Designing a minibinder against a DUF3795 domain-containing protein from Brachyspira

A surface rich in arginine and lysine poses an awkward chemical problem. Its side chains are long, mobile and well hydrated, so a partner must repay the cost of ordering them and displacing their water. The target here, a DUF3795 domain-containing protein from Brachyspira, presents such a site, spread over helices and loops and interspersed with tyrosines and small nonpolar patches. All structures and binding effects described here are computed predictions, and none is an experimental observation.

Target sequence: MNDKNMVSPCGINCYLCIAYQRNKLKSKNKKLKICEGCRNRKESKCIIINCQNLENTKSKFCYECIKFPCRRIKQLYTRYKNNYNVDIMENLDIIKNEGLKHFFDIEYKKWKCSNCDELICMHKQTENHICLHCEENKKENRNNKK

Starting minibinder, 82 residues: NEPPTEAEVERLRSPEFRERFREALKEEGIDPEEAADMLDALNDPEFVTRFLRAIGPIDDNVDDEELILEAIRFYRKLRRRQ

Structure prediction before any mutation:
């Protein structure tokens, strides 16, 4: 993880996103939309990406907006905290105070697969703390034994 | 809290979304009886409306696979409260 554009203005780490990670799987679904990160999407309709107040910031992160945390950020915070135990406001604080390189170092330690050097998907976490690739291999091994 | 848009409702009602939902339920190994109940829930306008209100705006940045996982979690959450 080292691409500065892979962190959205709202503090979501796109390296952890299911839409980004699924294209690296053997069984990738070619009918699903390819995502290369929220900042890299063509014709995004995301309210946060297209927010006019973001244009007035130097960093292009929501922590620099005078309205932060706005209603949209609070809604997203609540969803990600409750459903994935991901704190986007804490992410933004780390980025603001310590920079993106340090943020990525923290994120790698937090999200590293227990079985390999790949990253866990934040949207599809397992009790085994393994990435989508290792989960796919586990399913193949069970099916082959049947 | 905001009512869903017609576009958001139409996205969840589409045959393409329903087929992706069915495929995802198989991949997750969800019990066939629970999977059938979840698929039936997508036909219930009240379920769809409550779900869309709970997750907030689902602009183009919310991928179908993410949305399906959110719907599974939401269905199970409602089931536990009954």
């Amino acid at each position: 993880m080292n691409d500065k554009n892979m962190v959205s203005p709202c503090g979501i780490n796109c390296y952890l996103c299911i839409a980004y990670q699924r294209n690296k799987l053997k069984s990738k679904n070619k009918k699903l939309k390819i995502c290369e990160g929220c900042r890299n999407r063509k014709e995004s309709k995301c309210i946060i990406i297209n927010c006019q107040n973001l244009e007035n910031t130097k960093s292009k992160f929501c922590y620099e907006c005078i309205k932060f945390p706005c209603r949209r950020i609070k809604q997203l915070y609540t969803r990600y905290k409750n459903n994935y135990n991901v704190d986007i406001m804490e992410n933004l604080d780390i980025i603001k105070n310590e920079g993106l390189k340090h943020f990525f170092d923290i994120e790698y330690k937090k999200w590293k697969c227990s079985n390999c050097d790949e990253l866990i998907c934040m949207h599809k976490q397992t009790e085994n703390h393994i990435c989508l690739h290792c989960e796919e291999n586990k399913k193949e091994n069970r099916n082959n034994k049947k | 809290n905001e009512p869903p848009t017609e576009a958001e409702v139409e996205r969840l009602r589409s045959p393409e979304f329903r087929e992706r939902f069915r495929e995802a339920l198989k991949e997750e190994g969800i019990d066939p009886e629970e999977a059938a109940d979840m698929l039936d829930a997508l036909n219930d306008p009240e379920f769809v409306t409550r779900f869309l209100r709970a997750i907030g705006p689902i602009d183009d940045n919310v991928d179908d696979e993410e949305l399906i996982l959110e719907a599974i979690r939401f269905y199970r959450k409602l089931r536990r409260r009954q």

The starting binder meets the target mainly through its fifth helix and the loop before it, with further contacts from helix 2, the end of helix 4 and the N-terminus. In each round, mutations chosen by a script are applied to the parent, meaning the best design so far, and the variant is compared with it. Mutations are always in the binder, and target residues are always identified as such.

In round 1, changing glutamate 27 to proline and glutamate 70 to aspartate is predicted to impair binding. In the parent, the backbone of Glu27 in helix 2 hydrogen-bonds to target Lys139. Glu70, in helix 5, lies against target Arg79, Asn83 and Tyr84 and hydrogen-bonds to the latter two. The variant cannot be placed reliably on the target, so its contacts are unknown. Proline may distort helix 2, and aspartate has a shorter reach than glutamate, but the effects cannot be separated.

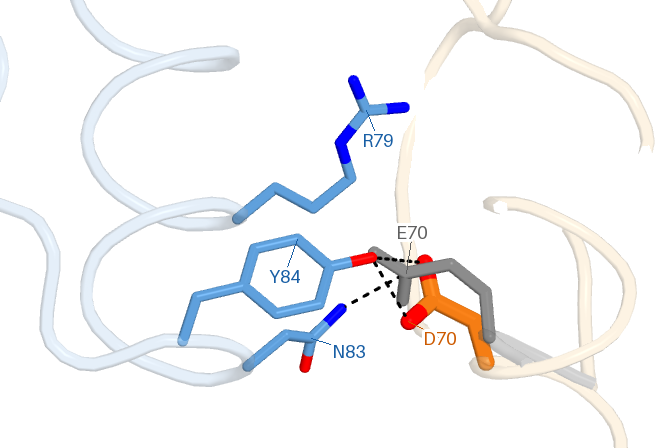
Glutamate 70 to aspartate beside target Arg79, Asn83 and Tyr84, with the old side chain in gray, the new one in orange and target residues in blue. Throughout, dashed lines are the polar contacts of just the one model drawn; the discussion ignores those that don't recur across predictions.

In round 2, predicted affinity after mutating glutamate 23 to isoleucine and glutamate 70 to histidine stands far below that of the parent. Glu23, in helix 2, only grazes target Asn29, whereas Glu70 is closely engaged. No dependable binding geometry emerges. Both mutations remove negative charge from a binder facing a basic site, and either could be responsible.

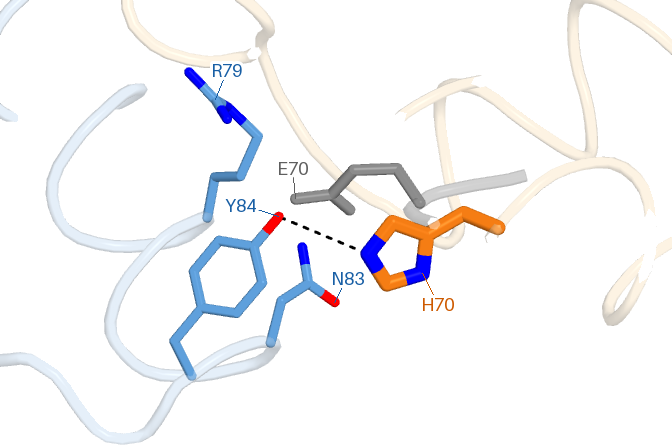
Glutamate 70 to histidine, with target Arg79, Asn83 and Tyr84.

Per the model, the round 3 pair, glutamate 28 to glutamine and aspartate 59 to tyrosine, probably impairs recognition of the target severely. Glu28 in helix 2 forms a salt bridge with target Lys124, while Asp59 in the loop rests on target Cys46 and hydrogen-bonds to the backbone of target Ile47. Glutamine cannot form an ion pair, and tyrosine may be too bulky for the aspartate's place, although the modelled complex is too uncertain to confirm either idea.

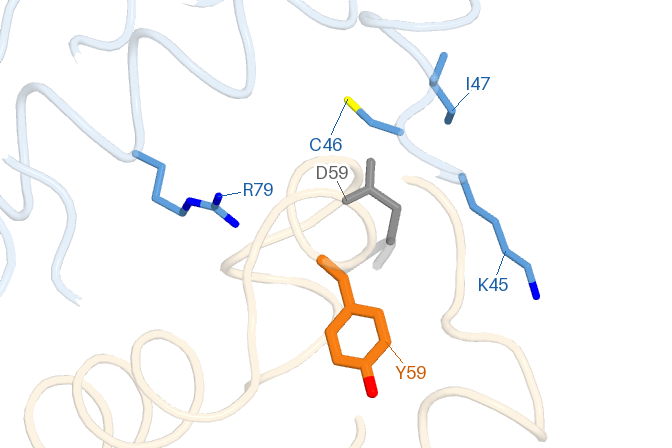
Aspartate 59 to tyrosine, superimposed on the parent's pose, with target Lys45, Cys46, Ile47 and Arg79.

In round 4, changing threonine 5 to serine and isoleucine 55 to glutamine is expected to improve binding. Position 5 has no persistent target contact in either form. Ile55, in helix 4, leans on target Arg79, whereas Gln55 hydrogen-bonds to target Asn83, a natural partner for an amide. Binder Ile58 and Val62 now settle against target Arg79, and the bond from Glu27 to target Lys139 is lost. The contacts suggest position 55 as the cause, though it is not tested alone. Both mutations are carried forward.

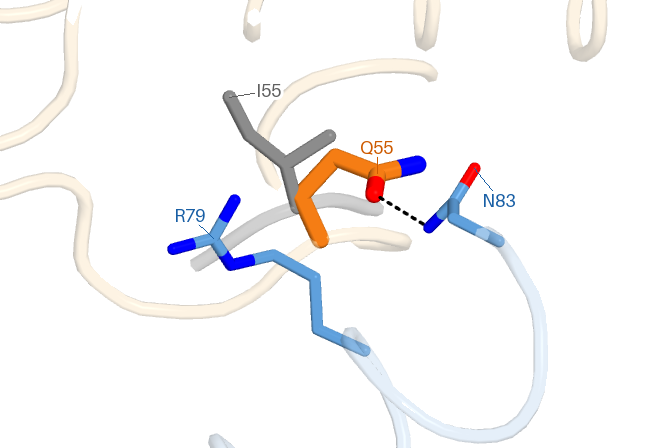
Isoleucine 55 to glutamine, with target Arg79 and Asn83.

In round 5, computed affinity after mutating aspartate 60 to glutamate stands about level with that of the parent. In the loop, Asp60 touches target Lys45 and hydrogen-bonds to its backbone, while its own backbone bonds to target Lys33. Glu60 exchanges these contacts for a salt bridge with target Lys45, and Glu27 regains its bond to target Lys139. The gains and losses appear to cancel, and the parent is retained.

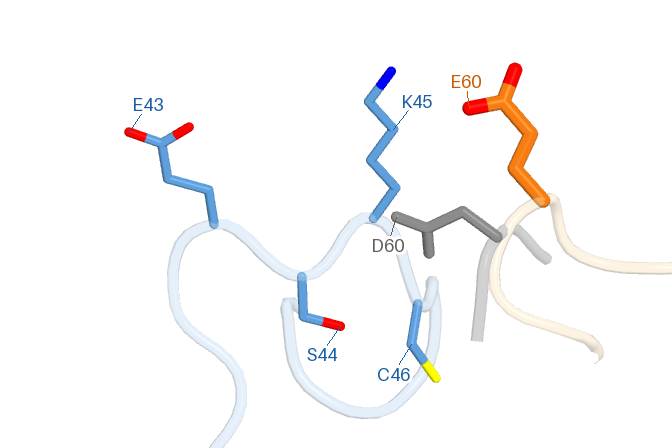
Aspartate 60 to glutamate, with target Glu43, Ser44, Lys45 and Cys46.

According to the model, combining aspartate 60 to glutamate with valine 62 to methionine in round 6 probably weakens recognition greatly. The variant has no well-defined position on the target. Because Glu60 alone is tolerated, the loss points to methionine, by itself or in this combination. Val62 sits in the loop against target Arg79, where a longer, more flexible side chain may fit poorly.

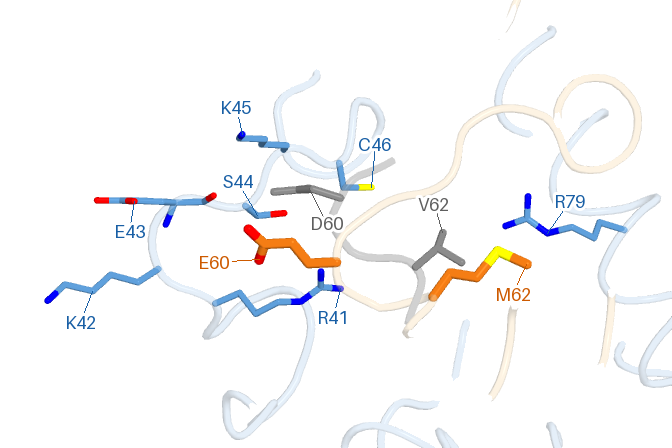
Aspartate 60 to glutamate and valine 62 to methionine, with target Arg41 through Cys46 and Arg79.

In round 7, changing proline 57 to aspartate and glutamate 70 to aspartate is predicted to impair binding. Pro57, in the loop, lies against target Arg72 and Gln75, whereas Asp57 forms a salt bridge with target Arg71 and a hydrogen bond with target Gln75. Asp70 keeps the salt bridge that Glu70 makes to target Arg79 in this parent and hydrogen-bonds to target Asn83 and Tyr84, but packs only against the tyrosine. Ile58 also leaves target Arg79. The added polar contacts apparently do not repay the lost packing, or perhaps the lost rigidity of proline.

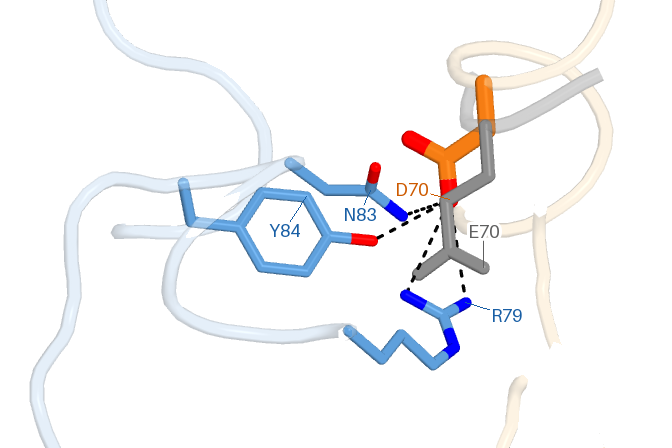
Glutamate 70 to aspartate, with target Arg79, Asn83 and Tyr84.

In round 8, modelled affinity after mutating aspartate 59 to valine falls far below that of the parent. Asp59 rests on target Cys46, and no reliable complex is found with valine in its place. That modest contact hardly explains so large a loss. The carboxylate may complement nearby basic residues on the target or help shape the binder loop, and either role would also fit the result with tyrosine in round 3.

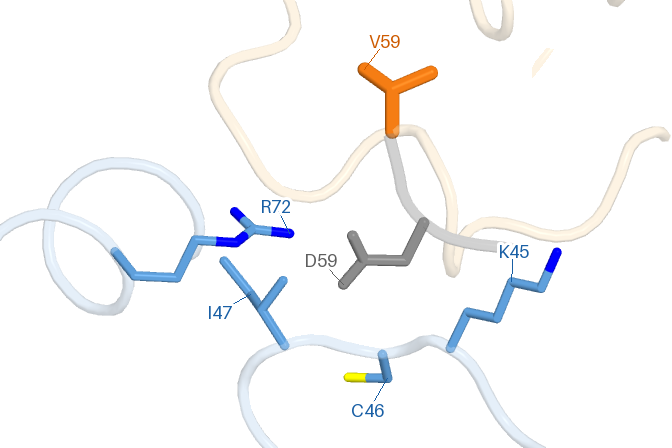
Aspartate 59 to valine, superimposed on the parent's pose, with target Lys45, Cys46, Ile47 and Arg72.

Per the model, glutamine 55 to tryptophan in round 9 probably impairs recognition severely. The mutation removes the amide that hydrogen-bonds to target Asn83, and the variant's placement becomes uncertain. Since the starting design docks with isoleucine here, the missing bond is unlikely to be the whole explanation, and the large indole ring may crowd the site.

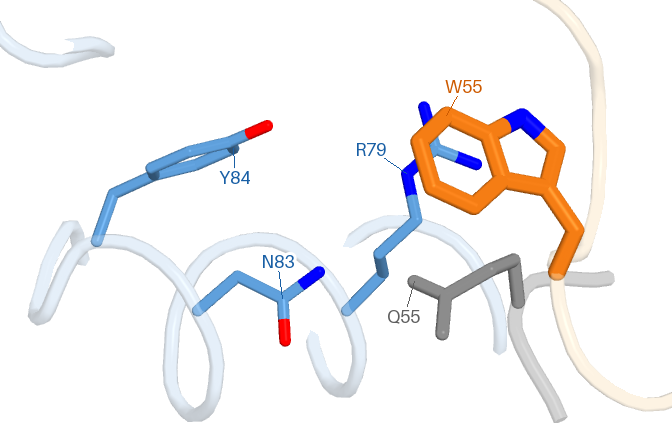
Glutamine 55 to tryptophan, with target Arg79, Asn83 and Tyr84.

In round 10, changing isoleucine 58 to aspartate and arginine 73 to tyrosine is expected to impair binding greatly. In helix 5, Tyr73 keeps the arginine's contact with target Tyr84 and adds one with target Asn83. Asp58, however, no longer reaches target Arg79, and neither does Val62, while Pro57 parts from target Gln75. Gln55 trades its bond to target Asn83 for one from its backbone to target Arg79, and Glu27 bonds again to target Lys139. The pattern suggests a displaced loop, although neither mutation is isolated.

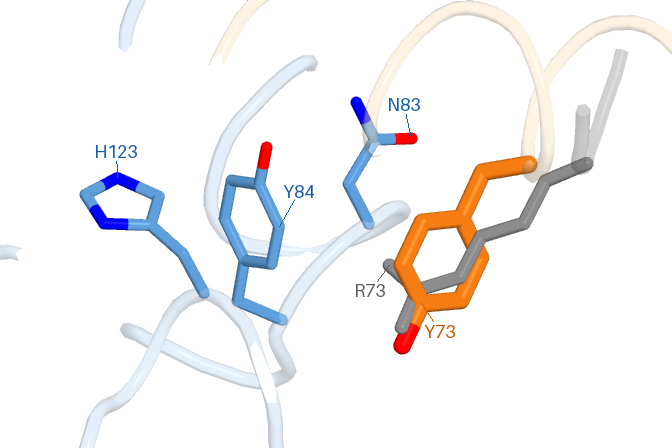
Arginine 73 to tyrosine, with target Asn83, Tyr84 and His123.

In round 11, predicted affinity after mutating glutamate 28 to arginine and aspartate 63 to tyrosine stands far below that of the parent. Glu28 pairs with target Lys124, and the loop residue Asp63 pairs with target Arg22 while touching target Ala19. The variant yields no trustworthy contacts. Reversing one charge and replacing the other with a bulky neutral ring would plausibly break both salt bridges.

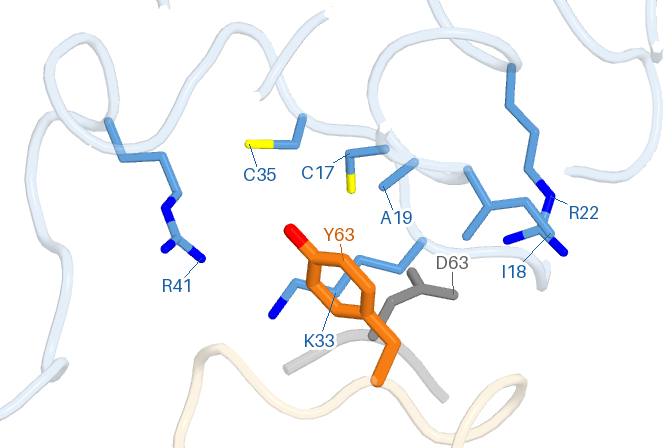
Aspartate 63 to tyrosine, with target residues including Ile18, Ala19, Arg22, Lys33 and Arg41.

The model indicates that the round 12 pair, glutamate 28 to tryptophan and valine 62 to tyrosine, probably damages recognition badly. Aromatic rings replace both the acid that pairs with target Lys124 and the compact side chain beside target Arg79, and the binding mode is left unresolved. Lost charge and crowding are each reasonable explanations.

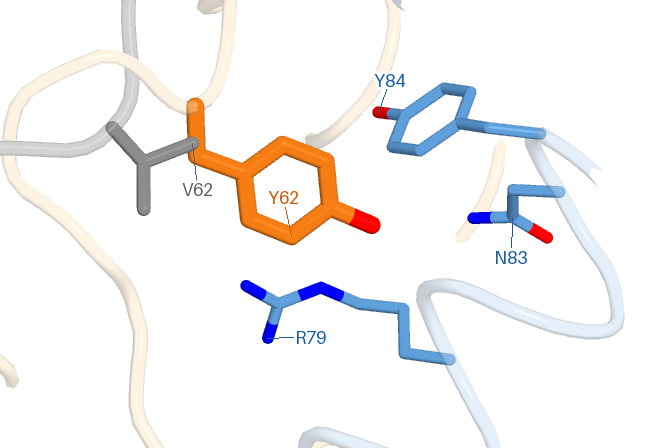
Valine 62 to tyrosine, with target Arg79, Asn83 and Tyr84.

In round 13, changing glutamate 2 to proline and aspartate 60 to glutamate is predicted to make little difference to binding. Glu2 lies along target Arg71 in a salt bridge, whereas Pro2 merely brushes target Gln75. Glu60 again pairs with target Lys45. Taken with round 5, this suggests that the N-terminal salt bridge is dispensable, perhaps because an ion pair at a mobile chain end gains little over hydration. The parent is unchanged.

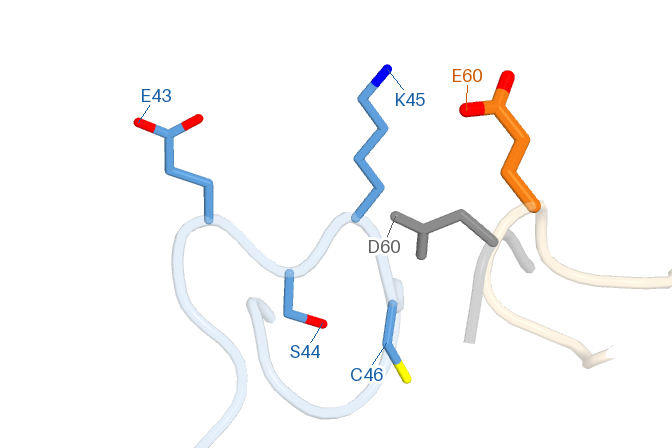
Aspartate 60 to glutamate beside target Glu43, Ser44, Lys45 and Cys46.

In round 14, computed affinity after mutating leucine 12 to valine and alanine 24 to valine stands far above that of the parent. Neither position, in helices 1 and 2 respectively, makes lasting contact with the target before or after. Elsewhere, binder Asn1 gains a hydrogen bond to target Gln75, and binder Arg20 approaches the like-charged target Arg22. These contacts do not account for the gain, which may arise from altered packing among the binder's own helices. The double mutant becomes the parent.

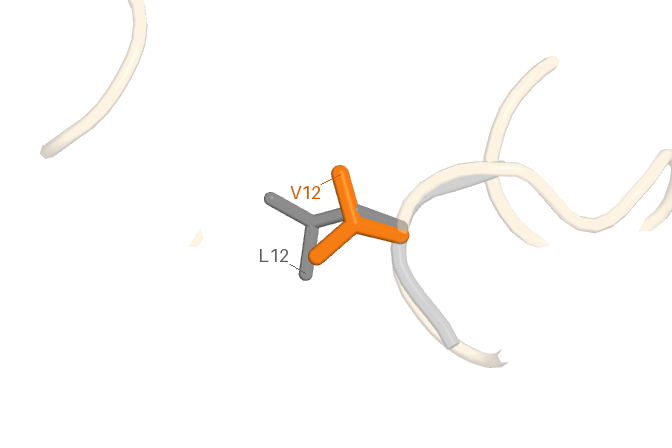
Leucine 12 to valine, with no target residue near enough to be drawn.

Per the model, glutamate 23 to alanine in round 15 probably impairs recognition severely. Neither side chain steadily touches the target, yet the interface shifts. Binder Glu19, Glu65 and Arg73 gain contacts with target Lys31, Leu32 and His123 respectively, and Arg20 moves away from target Arg22. Hydrogen bonds from Asn1 to target Gln75 and from Asp60 to the backbone of target Lys45 disappear. These mixed changes give no clear explanation. Glu23 may contribute long-range attraction or support the fold, and its removal may also have mattered in round 2.

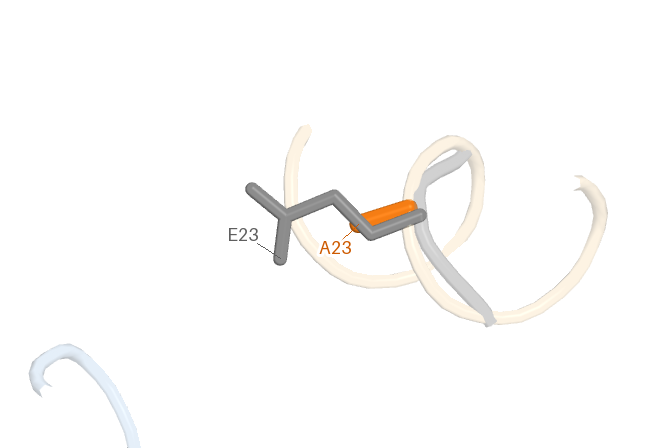
Glutamate 23 to alanine, with no target residue close enough to show.

In round 16, changing valine 62 to alanine is expected to impair binding. Valine rests against target Arg79, which alanine scarcely reaches. Asn61 gains contact with target Cys46, but Asn1 and Glu66 lose their respective hydrogen bonds to target Gln75 and His123. Together with the methionine and tyrosine variants, this suggests that the loop is best served by a side chain of about valine's size.

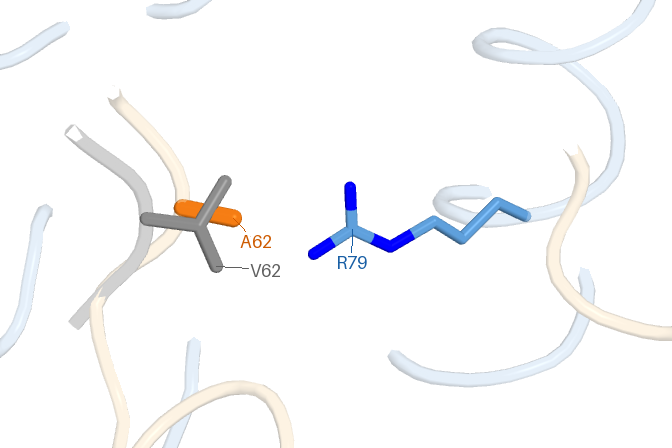
Valine 62 to alanine, with target Arg79.

In round 17, predicted affinity after mutating asparagine 61 to aspartate stands above that of the parent. Asn61 simply lies against target Arg41. Asp61 forms a salt bridge with that arginine, touches and hydrogen-bonds to target Ser44, and bonds to the backbone of target Lys45. With almost no change in shape, the carboxylate appears to suit both the positive charge and the hydrogen-bond donors of this target loop. The gain comes even though Asp60 loses its bond to that backbone, Glu66 its bond to target His123, and Val62 its contact with target Arg79, so valine may matter more for loop shape than for that contact. Asp61 is carried forward.

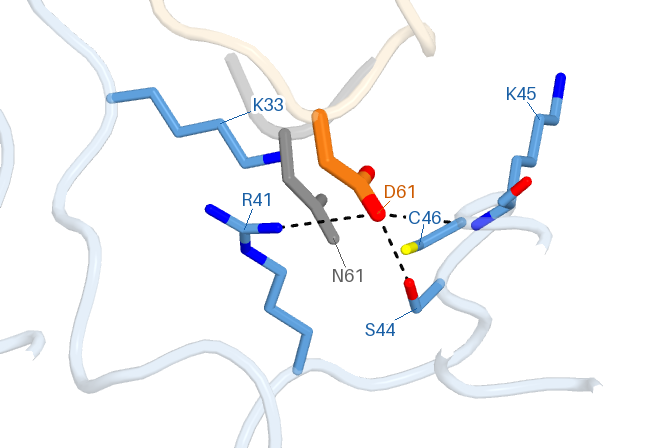
Asparagine 61 to aspartate, with target Lys33, Arg41, Ser44, Lys45 and Cys46.

According to the model, combining glutamate 28 to valine with glutamate 70 to serine in round 18 probably weakens recognition greatly. Val28 only skims target Lys124, the former salt-bridge partner. Ser70 hydrogen-bonds to target Asn83 and Tyr84 but lacks the glutamate's packing and its ion pair with target Arg79. Nearby, Leu69 and Arg73 lose their packing against target His123 and Asn83 respectively. Neutral hydrogen bonds seem unable to make up for the charge and packing removed by this pair.

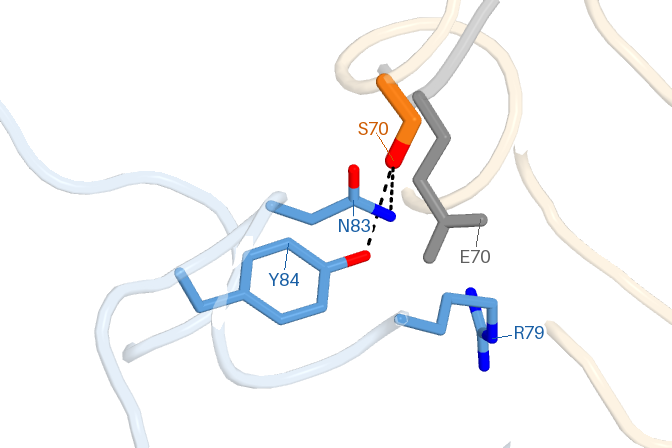
Glutamate 70 to serine, with target Arg79, Asn83 and Tyr84.

In round 19, changing isoleucine 58 to tyrosine and glutamate 70 to glutamine is predicted to impair binding greatly. Tyr58 makes only glancing contact with target Arg79, where isoleucine sits closely. Gln70 still lies against target Asn83 and Tyr84, but loses its contact and salt bridge with target Arg79 and its hydrogen bond to target Tyr84. Glu66 shifts its side-chain hydrogen bond from target Tyr80 to target Tyr84, and Leu69 leaves target His123. Both mutations loosen contact with the same arginine, a plausible shared cause.

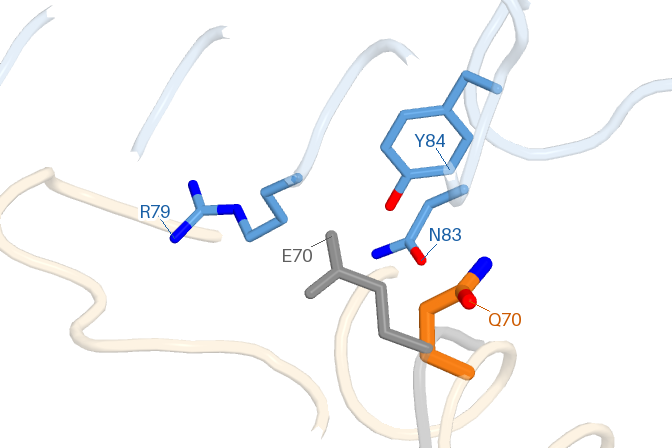
Glutamate 70 to glutamine, with target Arg79, Asn83 and Tyr84.

The best design overall is that of round 17, which carries threonine 5 to serine, leucine 12 to valine, alanine 24 to valine, isoleucine 55 to glutamine and asparagine 61 to aspartate. It is predicted to bind far better than the starting design, and its interface is modelled with confidence.

Final sequence: NEPPSEAEVERVRSPEFRERFREVLKEEGIDPEEAADMLDALNDPEFVTRFLRAQGPIDDDVDDEELILEAIRFYRKLRRRQ

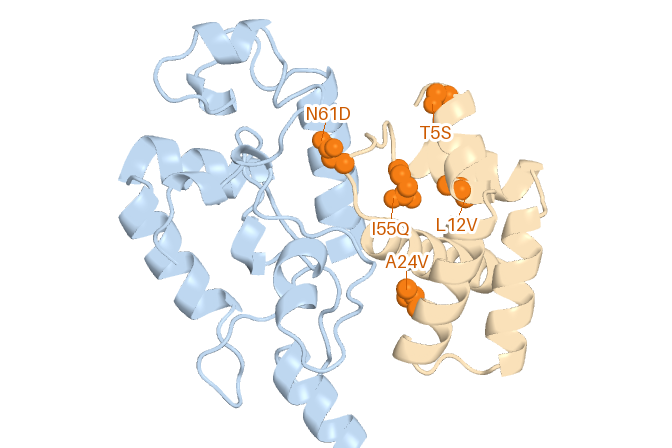
The final complex, with the target in pale blue, the binder in pale orange and the side chains that differ from the start as orange spheres.

For this target, the predictions favor an acidic loop and helix whose carboxylates meet particular basic residues: Asp61 at target Arg41, Asp63 and Glu65 at target Arg22, and Glu66 and Glu70 at target Arg79. Glu28 and Glu65 engage target Lys124, and Leu69 provides nonpolar contact beside it. Single mutations support aspartate at positions 59 and 61, while position 60 accepts either acid. Every variant lacking Glu28 or Glu70 fares worse, though always with a second mutation present. The salt bridge from Glu2 appears optional.

Around these charges, the predictions favor glutamine at position 55 facing target Asn83, valine at position 62 and, on the evidence of paired mutations, proline and isoleucine at positions 57 and 58. Away from direct contact, they favor keeping Glu23 and the Val12 and Val24 pair. They argue against neutralizing or reversing the central acidic residues, shortening Glu70, and placing large aromatic side chains in or just before the binding loop.